# Designing an antibody against SH3 domain binding glutamate rich protein like 2

The target is SH3 domain binding glutamate rich protein like 2 from jawed vertebrates, possibly just one domain of it. The site combines a helix, neighboring strands and their loops. The binder is an antibody Fv, with each chain numbered sequentially.

Target: MVIRVFIASSSASVAIKKRQQDVVRFLEANRIEFEEVDITMSEEKRQWMYKNIPEDRQPAQGNPLPPQIFSDDRYCGVSSCCGCHWMIY

Starting design: VH: EVQLLESGGGLVQPGGSLRLSCAASGFTFSEDVMNWVRQAPGKGLEWVSSIYSRGNTAYYADSLKGRFTISRDNSKNTLYLQMNSLRAEDTAVYYCARSDYLAFDIWGQGTLVTVSS VL: QSVLTQPPSASGTPGQRVTISCTGTSSLSGSGYEVSWYQQLPGTAPKLLIYGNNKRPSGVPNRFSGSKSGTSASLAISGLRSEDFADYYCGTFDFSSMQHVFGGGTRLEIK

Computed backbone of the complex, before any changes:
């Protein structure tokens, strides 16, 4: 089983950068092996991420934002719905 | 031998505060994720909070509404839970636990907190 | 919302096999990580039996086994013994809420 974290390495959003860091720190602290998948310059990887989030977990408007976590091809999370957010507290 | 030993439980009135401690021995405490898990009398397990090895990142169950603060002192091999604004629903045995791979592999014996008038 | 559902009780006779289920639509087929199982003997702290869906820590007998498929996970106990009388809990970590969640527990009786 491979945990993949989809990220945007050159995001202008401070909030997205912060959430990406929090996800990575969480996985490292729990000694979970993972791969980063950078979607910044890859339309193929971006489209794969958009397509593989279940329809009931898609945002009401726009495209899903990084970070997003998958186990193999199975979507694990980060909230992308309007008013719903995956939070690390 | 690996041990976790909780202390600081007792009887407290609603609205009061209590601080729990957990003394760790037999493993490298400073490298491990530490947790509090509680169990109300006759009920199931409920995760309370986790704190990462450096003590600068902590996570809490949503149900706590910011009333509890987890902390650690790696120089003393001790985990803490500060509980404020206590309610009757907080009555439980509180377990200190280490986690690895998101599973709780080492547990203390628990300390009982009773919130009652 | 992450909910893990277990039957409140199970029973079996010595030497036989029992299976305890753990069901969670979003927690096990969606945003949940791997399943763990815990044994709590009467009056004692919980003890880890299974992690990573099907892995046993050192010291756990091989008559305890775990599996996960779809929205369901199972703990199987073969060769039931009187010392298996305990409460059993499943657990997972839900990435969508960043919460550890437990099932409600199953009281296993041997008779």
């Amino acid at each position: 089983m491979v945990i993949r974290v989809f990220i945007a390495s050159s995001s202008a959003s401070v909030a997205i950068k912060k959430r990406q860091q929090d996800v990575v720190r969480f996985l490292e602290a729990n000694r979970i092996e993972f791969e980063e998948v950078d979607i910044t310059m890859s339309e193929e990887k971006r489209q794969w991420m958009y397509k593989n989030i279940p329809e009931d977990r898609q945002p009401a408007q726009g495209n899903p934002l990084p970070p997003q976590i998958f186990s193999d091809d199975r979507y694990c999370g980060v909230s992308s719905c309007c008013g719903c957010h995956w939070m690390i507290y | 031998e690996v041990q976790l030993l909780e202390s600081g439980g007792g009887l407290v009135q609603p609205g009061g505060s209590l601080r729990l401690s957990c003394a760790a021995s037999g493993f490298t405490f400073s490298e491990d994720v530490m947790n509090w898990v509680r169990q109300a009398p006759g009920k199931g397990l409920e995760w309370v909070s986790s704190i990462y090895s450096r003590g600068n990142t902590a996570y809490y169950a949503d149900s706590l509404k910011g009333r509890f603060t987890i902390s650690r002192d790696n120089s003393k091999n001790t985990l803490y839970l500060q509980m404020n604004s206590l309610r009757a629903e907080d009555t439980a045995v509180y377990y200190c636990a280490r986690s690895d791979y998101l599973a709780f592999d080492i547990w203390g014996q628990g300390t009982l907190v009773t919130v009652s008038s | 919302q992450s909910v893990l559902t277990q039957p409140p009780s199970a029973s079996g006779t010595p030497g036989q096999r029992v299976t305890i289920s753990c069901t969670g639509t979003s927690s096990l087929s969606g945003s949940g990580y791997e399943v763990s199982w815990y044994q709590q003997l009467p009056g004692t702290a919980p003890k880890l039996l299974i992690y990573g869906n099907n892995k046993r820590p050192s010291g756990v007998p091989n008559r305890f086994s775990g599996s996960k498929s779809g929205t369901s996970a199972s703990l199987a106990i073969s060769g039931l013994r009187s010392e298996d009388f305990a409460d059993y809990y499943c657990g997972t970590f839900d990435f969508s809420s960043m919460q550890h969640v437990f099932g409600g527990g199953t009281r296993l009786e041997i008779k």

All structures and outcomes here are computed, not measured. The starting design has no reliable pose, so its residues have no assignable contacts.

## Light-chain L28F/G30D/G32R

Should we expect improvement from replacing a leucine and two glycines in CDR-L1?

No, expect a decline. No pose emerges. Losing glycines may restrict the loop, but there are no contacts to confirm that.

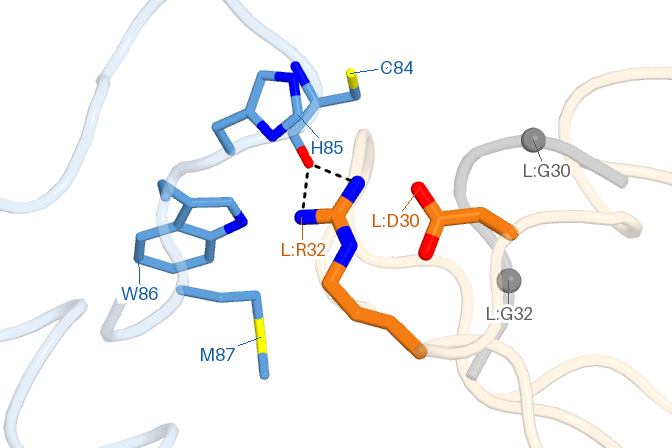
Light-chain G30D/G32R near target Cys84 to Met87, with the old binder overlaid on the new pose (old side chains gray, new orange, target blue). Each close-up shows one of several predicted models, with close polar atoms joined by dashes; a bond that most other predictions lack is treated as absent in the text.

## Light-chain S96R

In which direction does replacing this CDR-L3 serine push predicted binding?

It stays put. Arg96 rests against target Arg57, where repulsion may offset the added contact. The starting design stays.

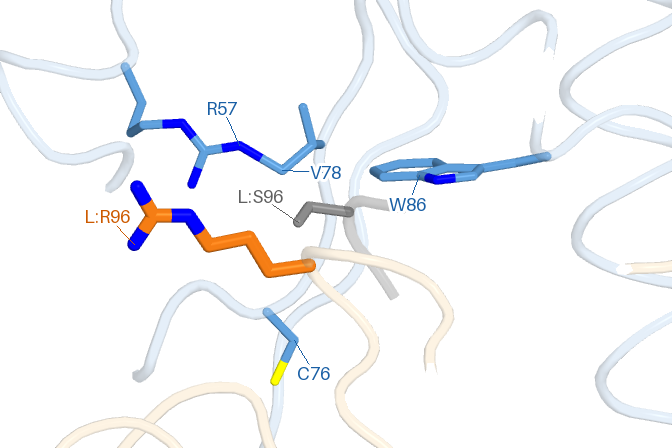
Light-chain S96R with target Arg57, Cys76, Val78 and Trp86.

## Heavy-chain Y52N/L102I and light-chain Y33I

Does a variant replacing tyrosines in CDR-H2 and CDR-L1 and a leucine in CDR-H3 outperform the start?

No, it is predicted to underperform. Two aromatic rings are gone, but without a pose the cause is unclear.

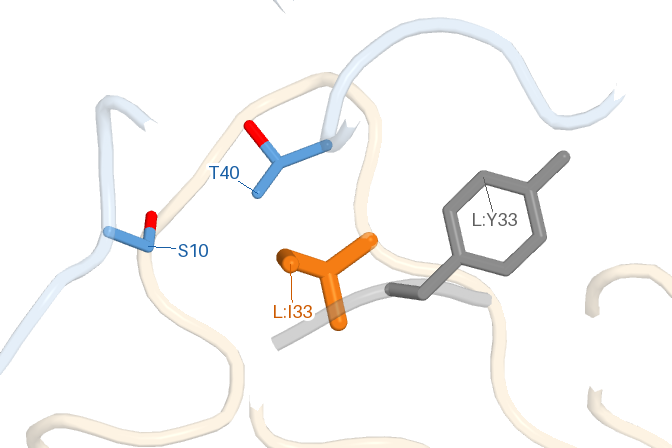
Light-chain Y33I, overlaid near target Ser10 and Thr40.

## Heavy-chain L102V and light-chain G30N/S96P

If we shorten that leucine, give CDR-L1 an asparagine and stiffen CDR-L3 with proline, should binding improve?

No, expect it to weaken. Again, there is no dependable interface to explain why.

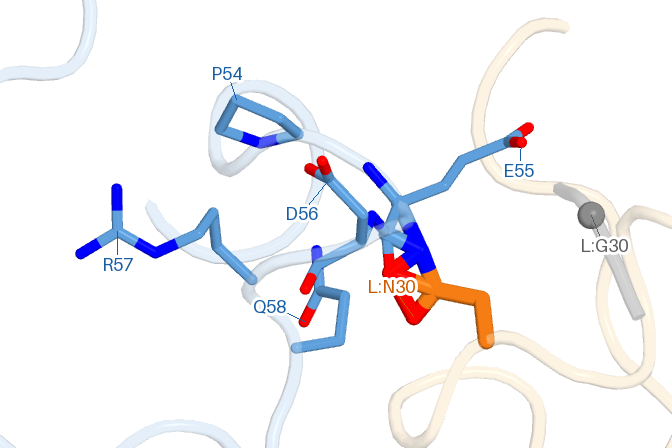
Light-chain G30N, overlaid near target Pro54 to Gln58.

## Heavy-chain V33I and light-chain G32I/F93E

Which way does binding move with isoleucines in CDR-H1 and CDR-L1, and glutamate replacing a CDR-L3 phenylalanine?

Downward, in the prediction. The antibody's placement remains uncertain, and no single mutation can be blamed.

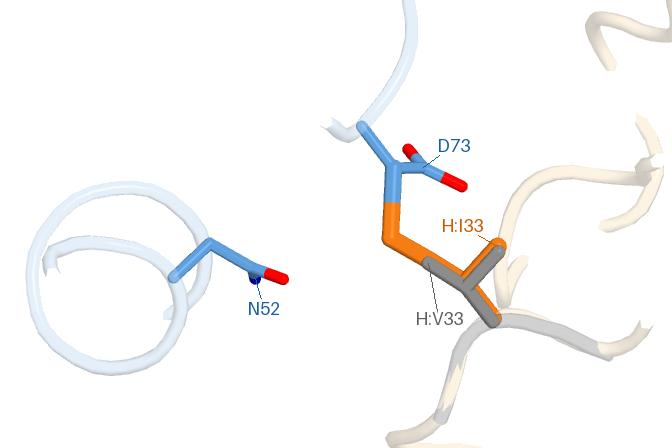
Heavy-chain V33I, overlaid near target Asn52 and Asp73.

## Heavy-chain Y59N/Y101L and light-chain F93E

Does a variant without these aromatic rings in CDR-H2, CDR-H3 and CDR-L3 beat the start?

No, its predicted binding is weaker. Lost aromatic surface could matter, though no contacts support that guess.

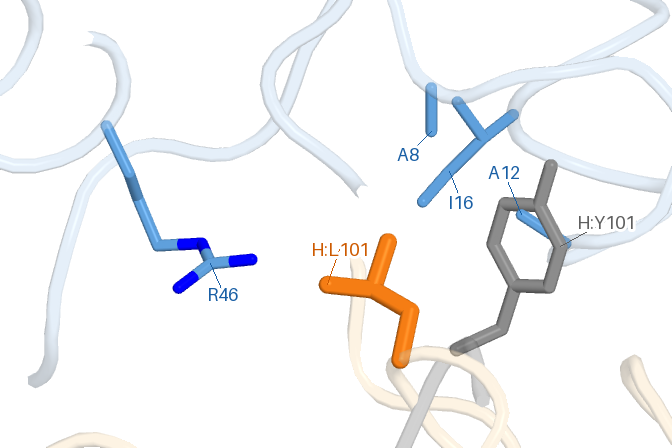
Heavy-chain Y101L, overlaid near target Ala8, Ala12, Ile16 and Arg46.

## Heavy-chain Y52R and light-chain G30Q/G32N

Should we expect a gain from arginine in CDR-H2 and amides replacing the CDR-L1 glycines?

No, expect a loss. The new polar groups find no reliable partners.

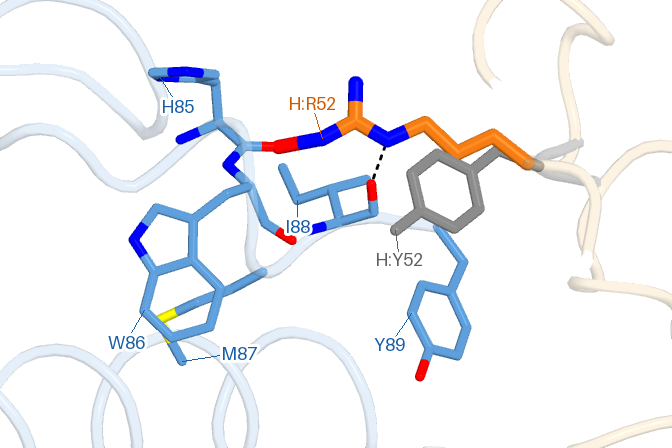
Heavy-chain Y52R, overlaid near target His85 to Tyr89.

## Heavy-chain L102W

Where does enlarging the CDR-H3 leucine take predicted binding?

Down. Extra bulk alone does not settle the antibody, and the starting design remains the best so far.

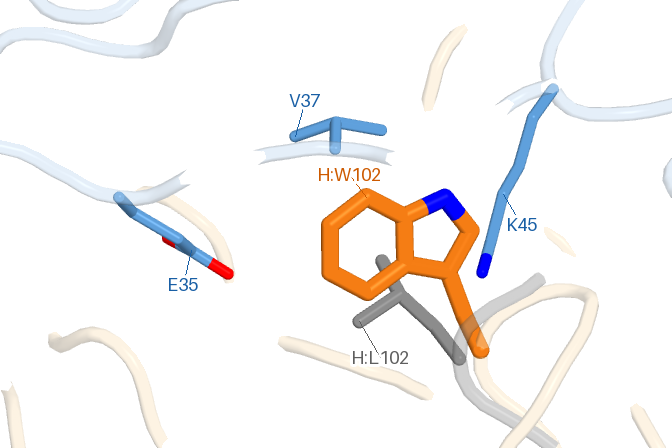
Heavy-chain L102W, overlaid near target Glu35, Val37 and Lys45.

## Heavy-chain Y52F and light-chain P57A/S97G

Does trimming side chains in CDR-H2, CDR-L2 and CDR-L3 outperform the start?

No, the two are predicted to perform alike. Phe52 meets target Phe26, Gly97 grazes target Ser79 and Cys84, and Ala57 finds no lasting partner. These contacts seem too modest to help, and none of the mutations is kept.

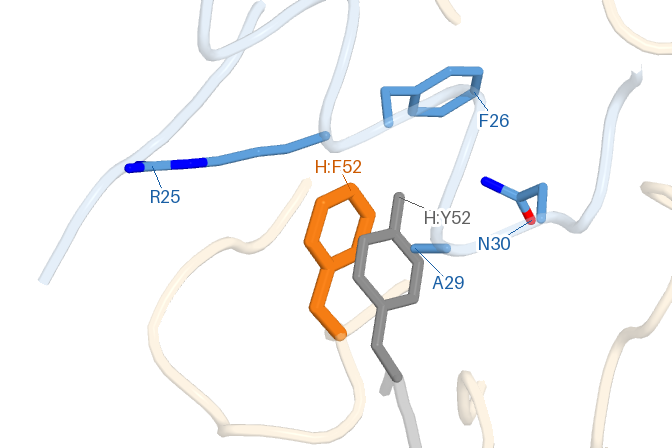
Heavy-chain Y52F with target Arg25, Phe26, Ala29 and Asn30.

## Heavy-chain Y101K

If lysine replaces this CDR-H3 tyrosine, should the binder improve?

Yes, a large improvement is expected, making this the best design so far. Lys101 forms a backbone-to-backbone hydrogen bond with target Asn30. It also lies along target Arg31 and hydrogen-bonds to that residue's backbone.

Lysine beside arginine sounds unfavorable, but a flexible chain can reach a backbone carbonyl at the end of a helix, a natural home for positive charge. That probably helps anchor the loop, while neighboring heavy-chain Asp100 forms a salt bridge with Arg31.

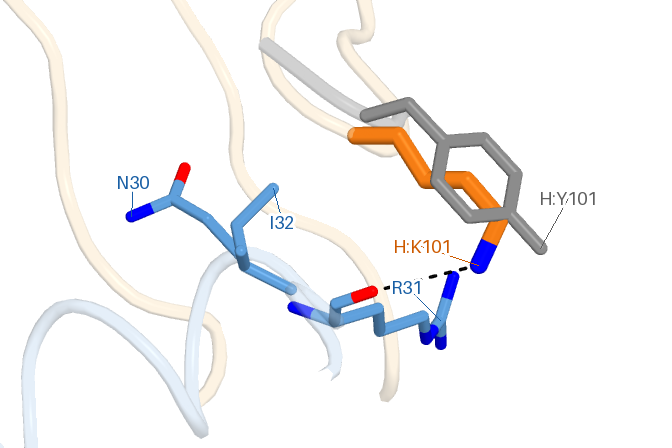
Heavy-chain Y101K with target Asn30, Arg31 and Ile32.

## Heavy-chain T57I/D100F and light-chain Y33Q

Heavy-chain Thr57 in CDR-H2 has no lasting contact, Asp100 holds that salt bridge, and light-chain Tyr33 touches target Met1 and Ile32. In which direction does replacing them push binding?

Sharply downward, by prediction, and the pose is lost. Phenylalanine cannot balance the charge of target Arg31, a plausible cause, although the other mutations may contribute. Y101K alone carries forward.

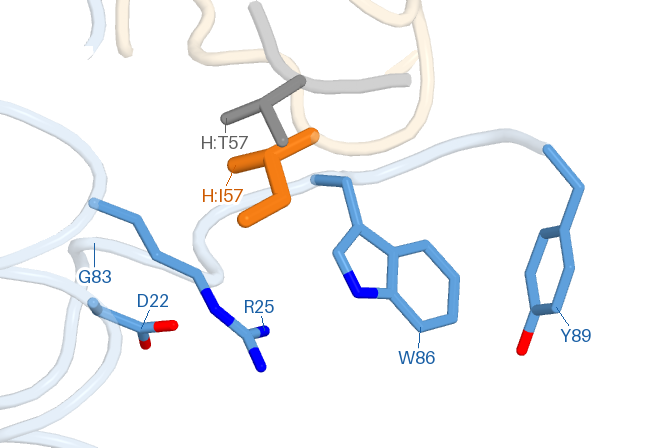
Heavy-chain T57I with target Asp22, Arg25, Gly83, Trp86 and Tyr89.

## Heavy-chain S99M and light-chain E34I/M98F

Heavy-chain Ser99 in CDR-H3 has no steady partner. Light-chain Glu34 in CDR-L1 touches target Met1, and Met98 in CDR-L3 touches target Phe26 and Trp86. Does this variant outperform the best design so far?

Yes, it is predicted to, and all three mutations are kept. Met99 reaches target Phe26 and Asn30, Ile34 contacts target Met1 and Ser71, and Phe98 covers target Val23 and Phe26.

The pose shifts. Heavy-chain Val33 now meets Phe26, while heavy-chain Tyr59 leaves it and light-chain Tyr33 leaves Met1. Better burial of the helix's hydrophobic face probably explains the gain, though no mutation can claim it alone.

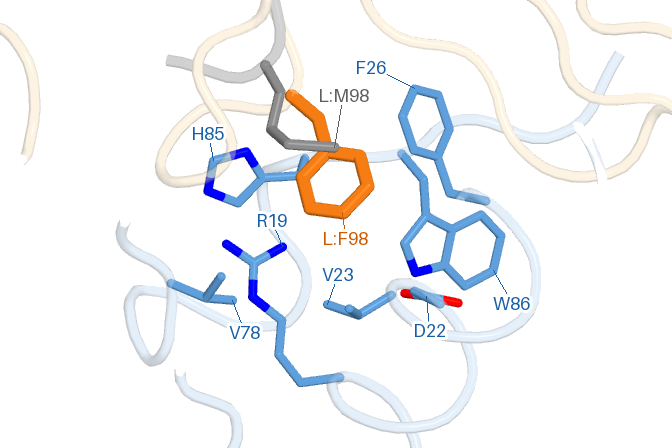
Light-chain M98F with target residues including Val23, Phe26 and Trp86.

## Heavy-chain A58P/K101R and light-chain Y33F

Heavy-chain Ala58 in CDR-H2 has no regular contact, Lys101 hydrogen-bonds with target Asn30 and Arg31, and light-chain Tyr33 brushes target Tyr75 and Cys76. Should we expect these replacements to help?

No, expect a decline, so they are dropped. Pro58 and Phe33 make no steady contact. Arg101 retains a hydrogen bond to Asn30 but loses the one to the Arg31 backbone, and its charge sits near Arg31's own. Positive charge alone may therefore be insufficient here, though the mutations cannot be separated.

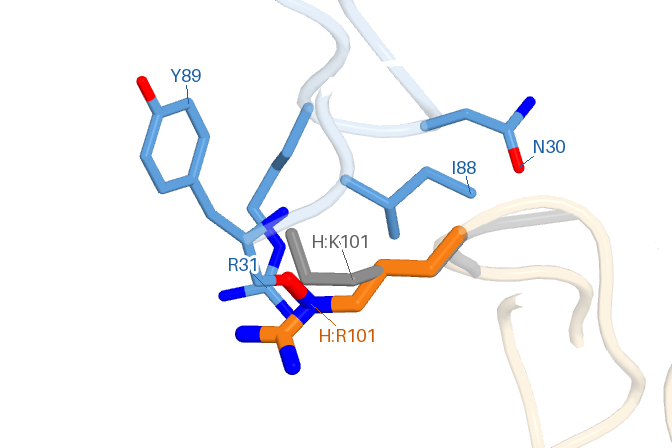
Heavy-chain K101R, overlaid near target Asn30, Arg31, Ile88 and Tyr89.

## Heavy-chain Y52W and light-chain F95W/S96N

Heavy-chain Tyr52 touches target Phe26. In CDR-L3, Phe95 contacts target Phe26, Leu27, Ile69, Cys76 and Val78, while Ser96 hydrogen-bonds with target Arg19, Val78 and Ser80. Which way do these mutations push binding?

Upward, in the prediction, giving a new best design so far. Trp52 spans target Asp22 and Phe26. Trp95 keeps Phe26, Leu27 and Ile69, and trades Cys76 and Val78 for Val23. Asn96 rests on Val78 and hydrogen-bonds to the backbone of Val78 and Ser79. Broader rings plausibly cover the helix better while the amide secures the adjacent loop.

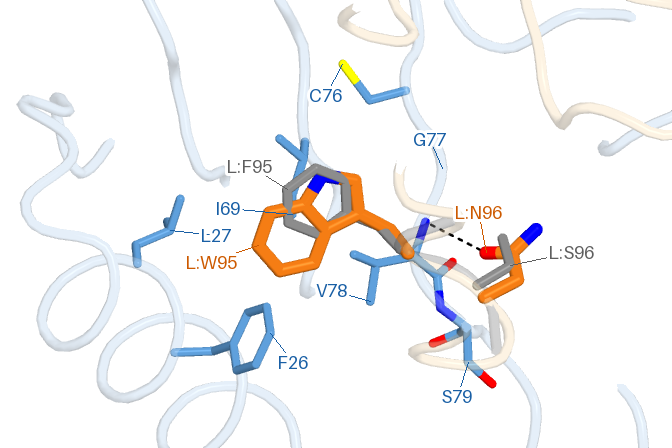
Light-chain F95W/S96N with target Phe26, Leu27, Ile69 and Cys76 to Ser79.

## Heavy-chain D32Y and light-chain W95F/S97E

Heavy-chain Asp32 in CDR-H1 forms a salt bridge with target Arg31. Light-chain Trp95 covers the hydrophobic patch just described, and Ser97 has no stable partner. Does this variant outperform the best design so far?

No, predicted binding is similar, and nothing is kept. Tyr32 lies against Arg31, and heavy-chain Glu31 gains a hydrogen bond to it, perhaps compensating for the lost bridge. Phe95 contacts target Leu27, Ile69 and Val78, while Glu97 stays unengaged. Either aromatic ring seems workable at light-chain position 95.

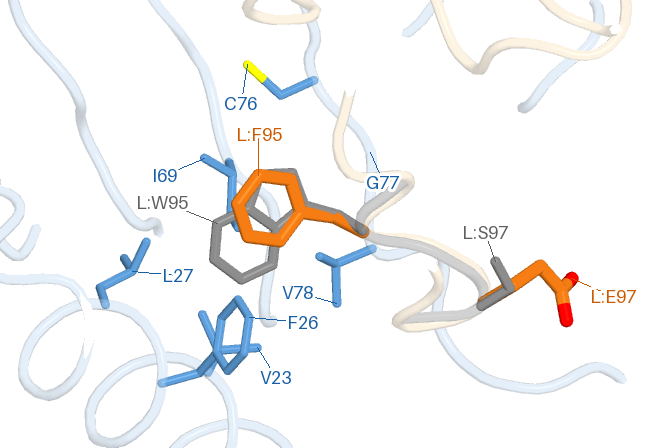
Light-chain W95F/S97E with target Val23, Phe26, Leu27, Ile69 and Val78.

## Heavy-chain D32Y and light-chain L28N/S97E

Here the Asp32 and Ser97 mutations accompany a change at light-chain Leu28, whose backbone hydrogen-bonds to target Arg57. Should we expect improvement?

No, expect no meaningful change. Tyr32 again meets target Arg31, and Glu97 skims target Cys82. Asn28 loses hold of Arg57, as do light-chain Ser26 and Ser27, but light-chain Asn96 gains a hydrogen bond to it. The exchanges may roughly cancel, and the mutations are not kept.

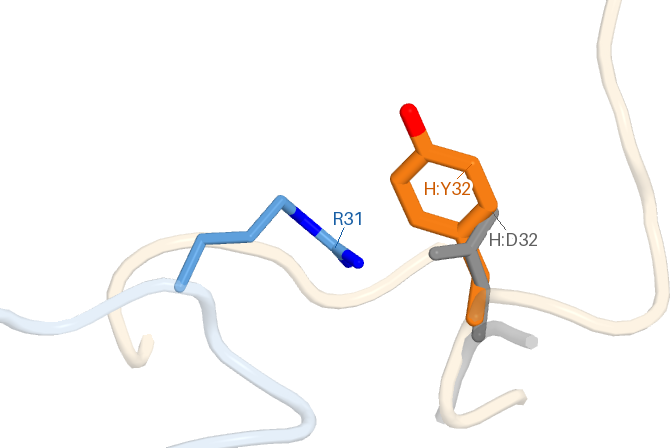
Heavy-chain D32Y with target Arg31.

## What this target wants

The best design overall carries heavy-chain Y52W/S99M/Y101K and light-chain E34I/F95W/S96N/M98F. It has a confident modelled interface and is predicted to bind far better than the start.

Final design: VH: EVQLLESGGGLVQPGGSLRLSCAASGFTFSEDVMNWVRQAPGKGLEWVSSIWSRGNTAYYADSLKGRFTISRDNSKNTLYLQMNSLRAEDTAVYYCARMDKLAFDIWGQGTLVTVSS VL: QSVLTQPPSASGTPGQRVTISCTGTSSLSGSGYIVSWYQQLPGTAPKLLIYGNNKRPSGVPNRFSGSKSGTSASLAISGLRSEDFADYYCGTFDWNSFQHVFGGGTRLEIK

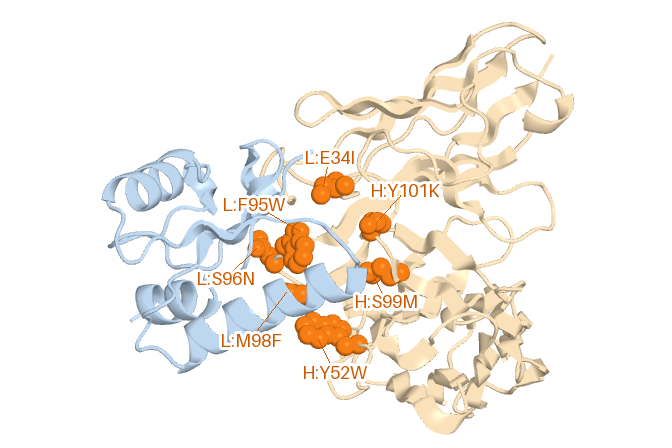
The final complex, with the target pale blue, the binder pale orange and mutated side chains as orange spheres.

The predictions favor hydrophobic cover around target Phe26 and its neighbors Val23, Leu27 and Ile69. Aromatics at heavy-chain 52 and light-chain 93, 95 and 98 supply it, along with heavy-chain Val33, Met99 and Leu102.

At target Asn30 and Arg31, they favor heavy-chain Lys101, the only mutation shown to help by itself, beside acidic Asp100. The salt bridge from heavy-chain Asp32 appears replaceable. Around the rim, they favor light-chain Ile34 against target Met1, Asn96 hydrogen-bonding to the Val78 loop, and a CDR-L1 backbone free to reach target Arg57 and Tyr75.

Avoid tryptophan at heavy-chain 102, which lowers predicted binding in the starting design. Be wary too of removing heavy-chain Asp100, swapping Lys101 for arginine or replacing the CDR-L1 glycines, although those changes fare poorly only in combinations, leaving their individual costs uncertain.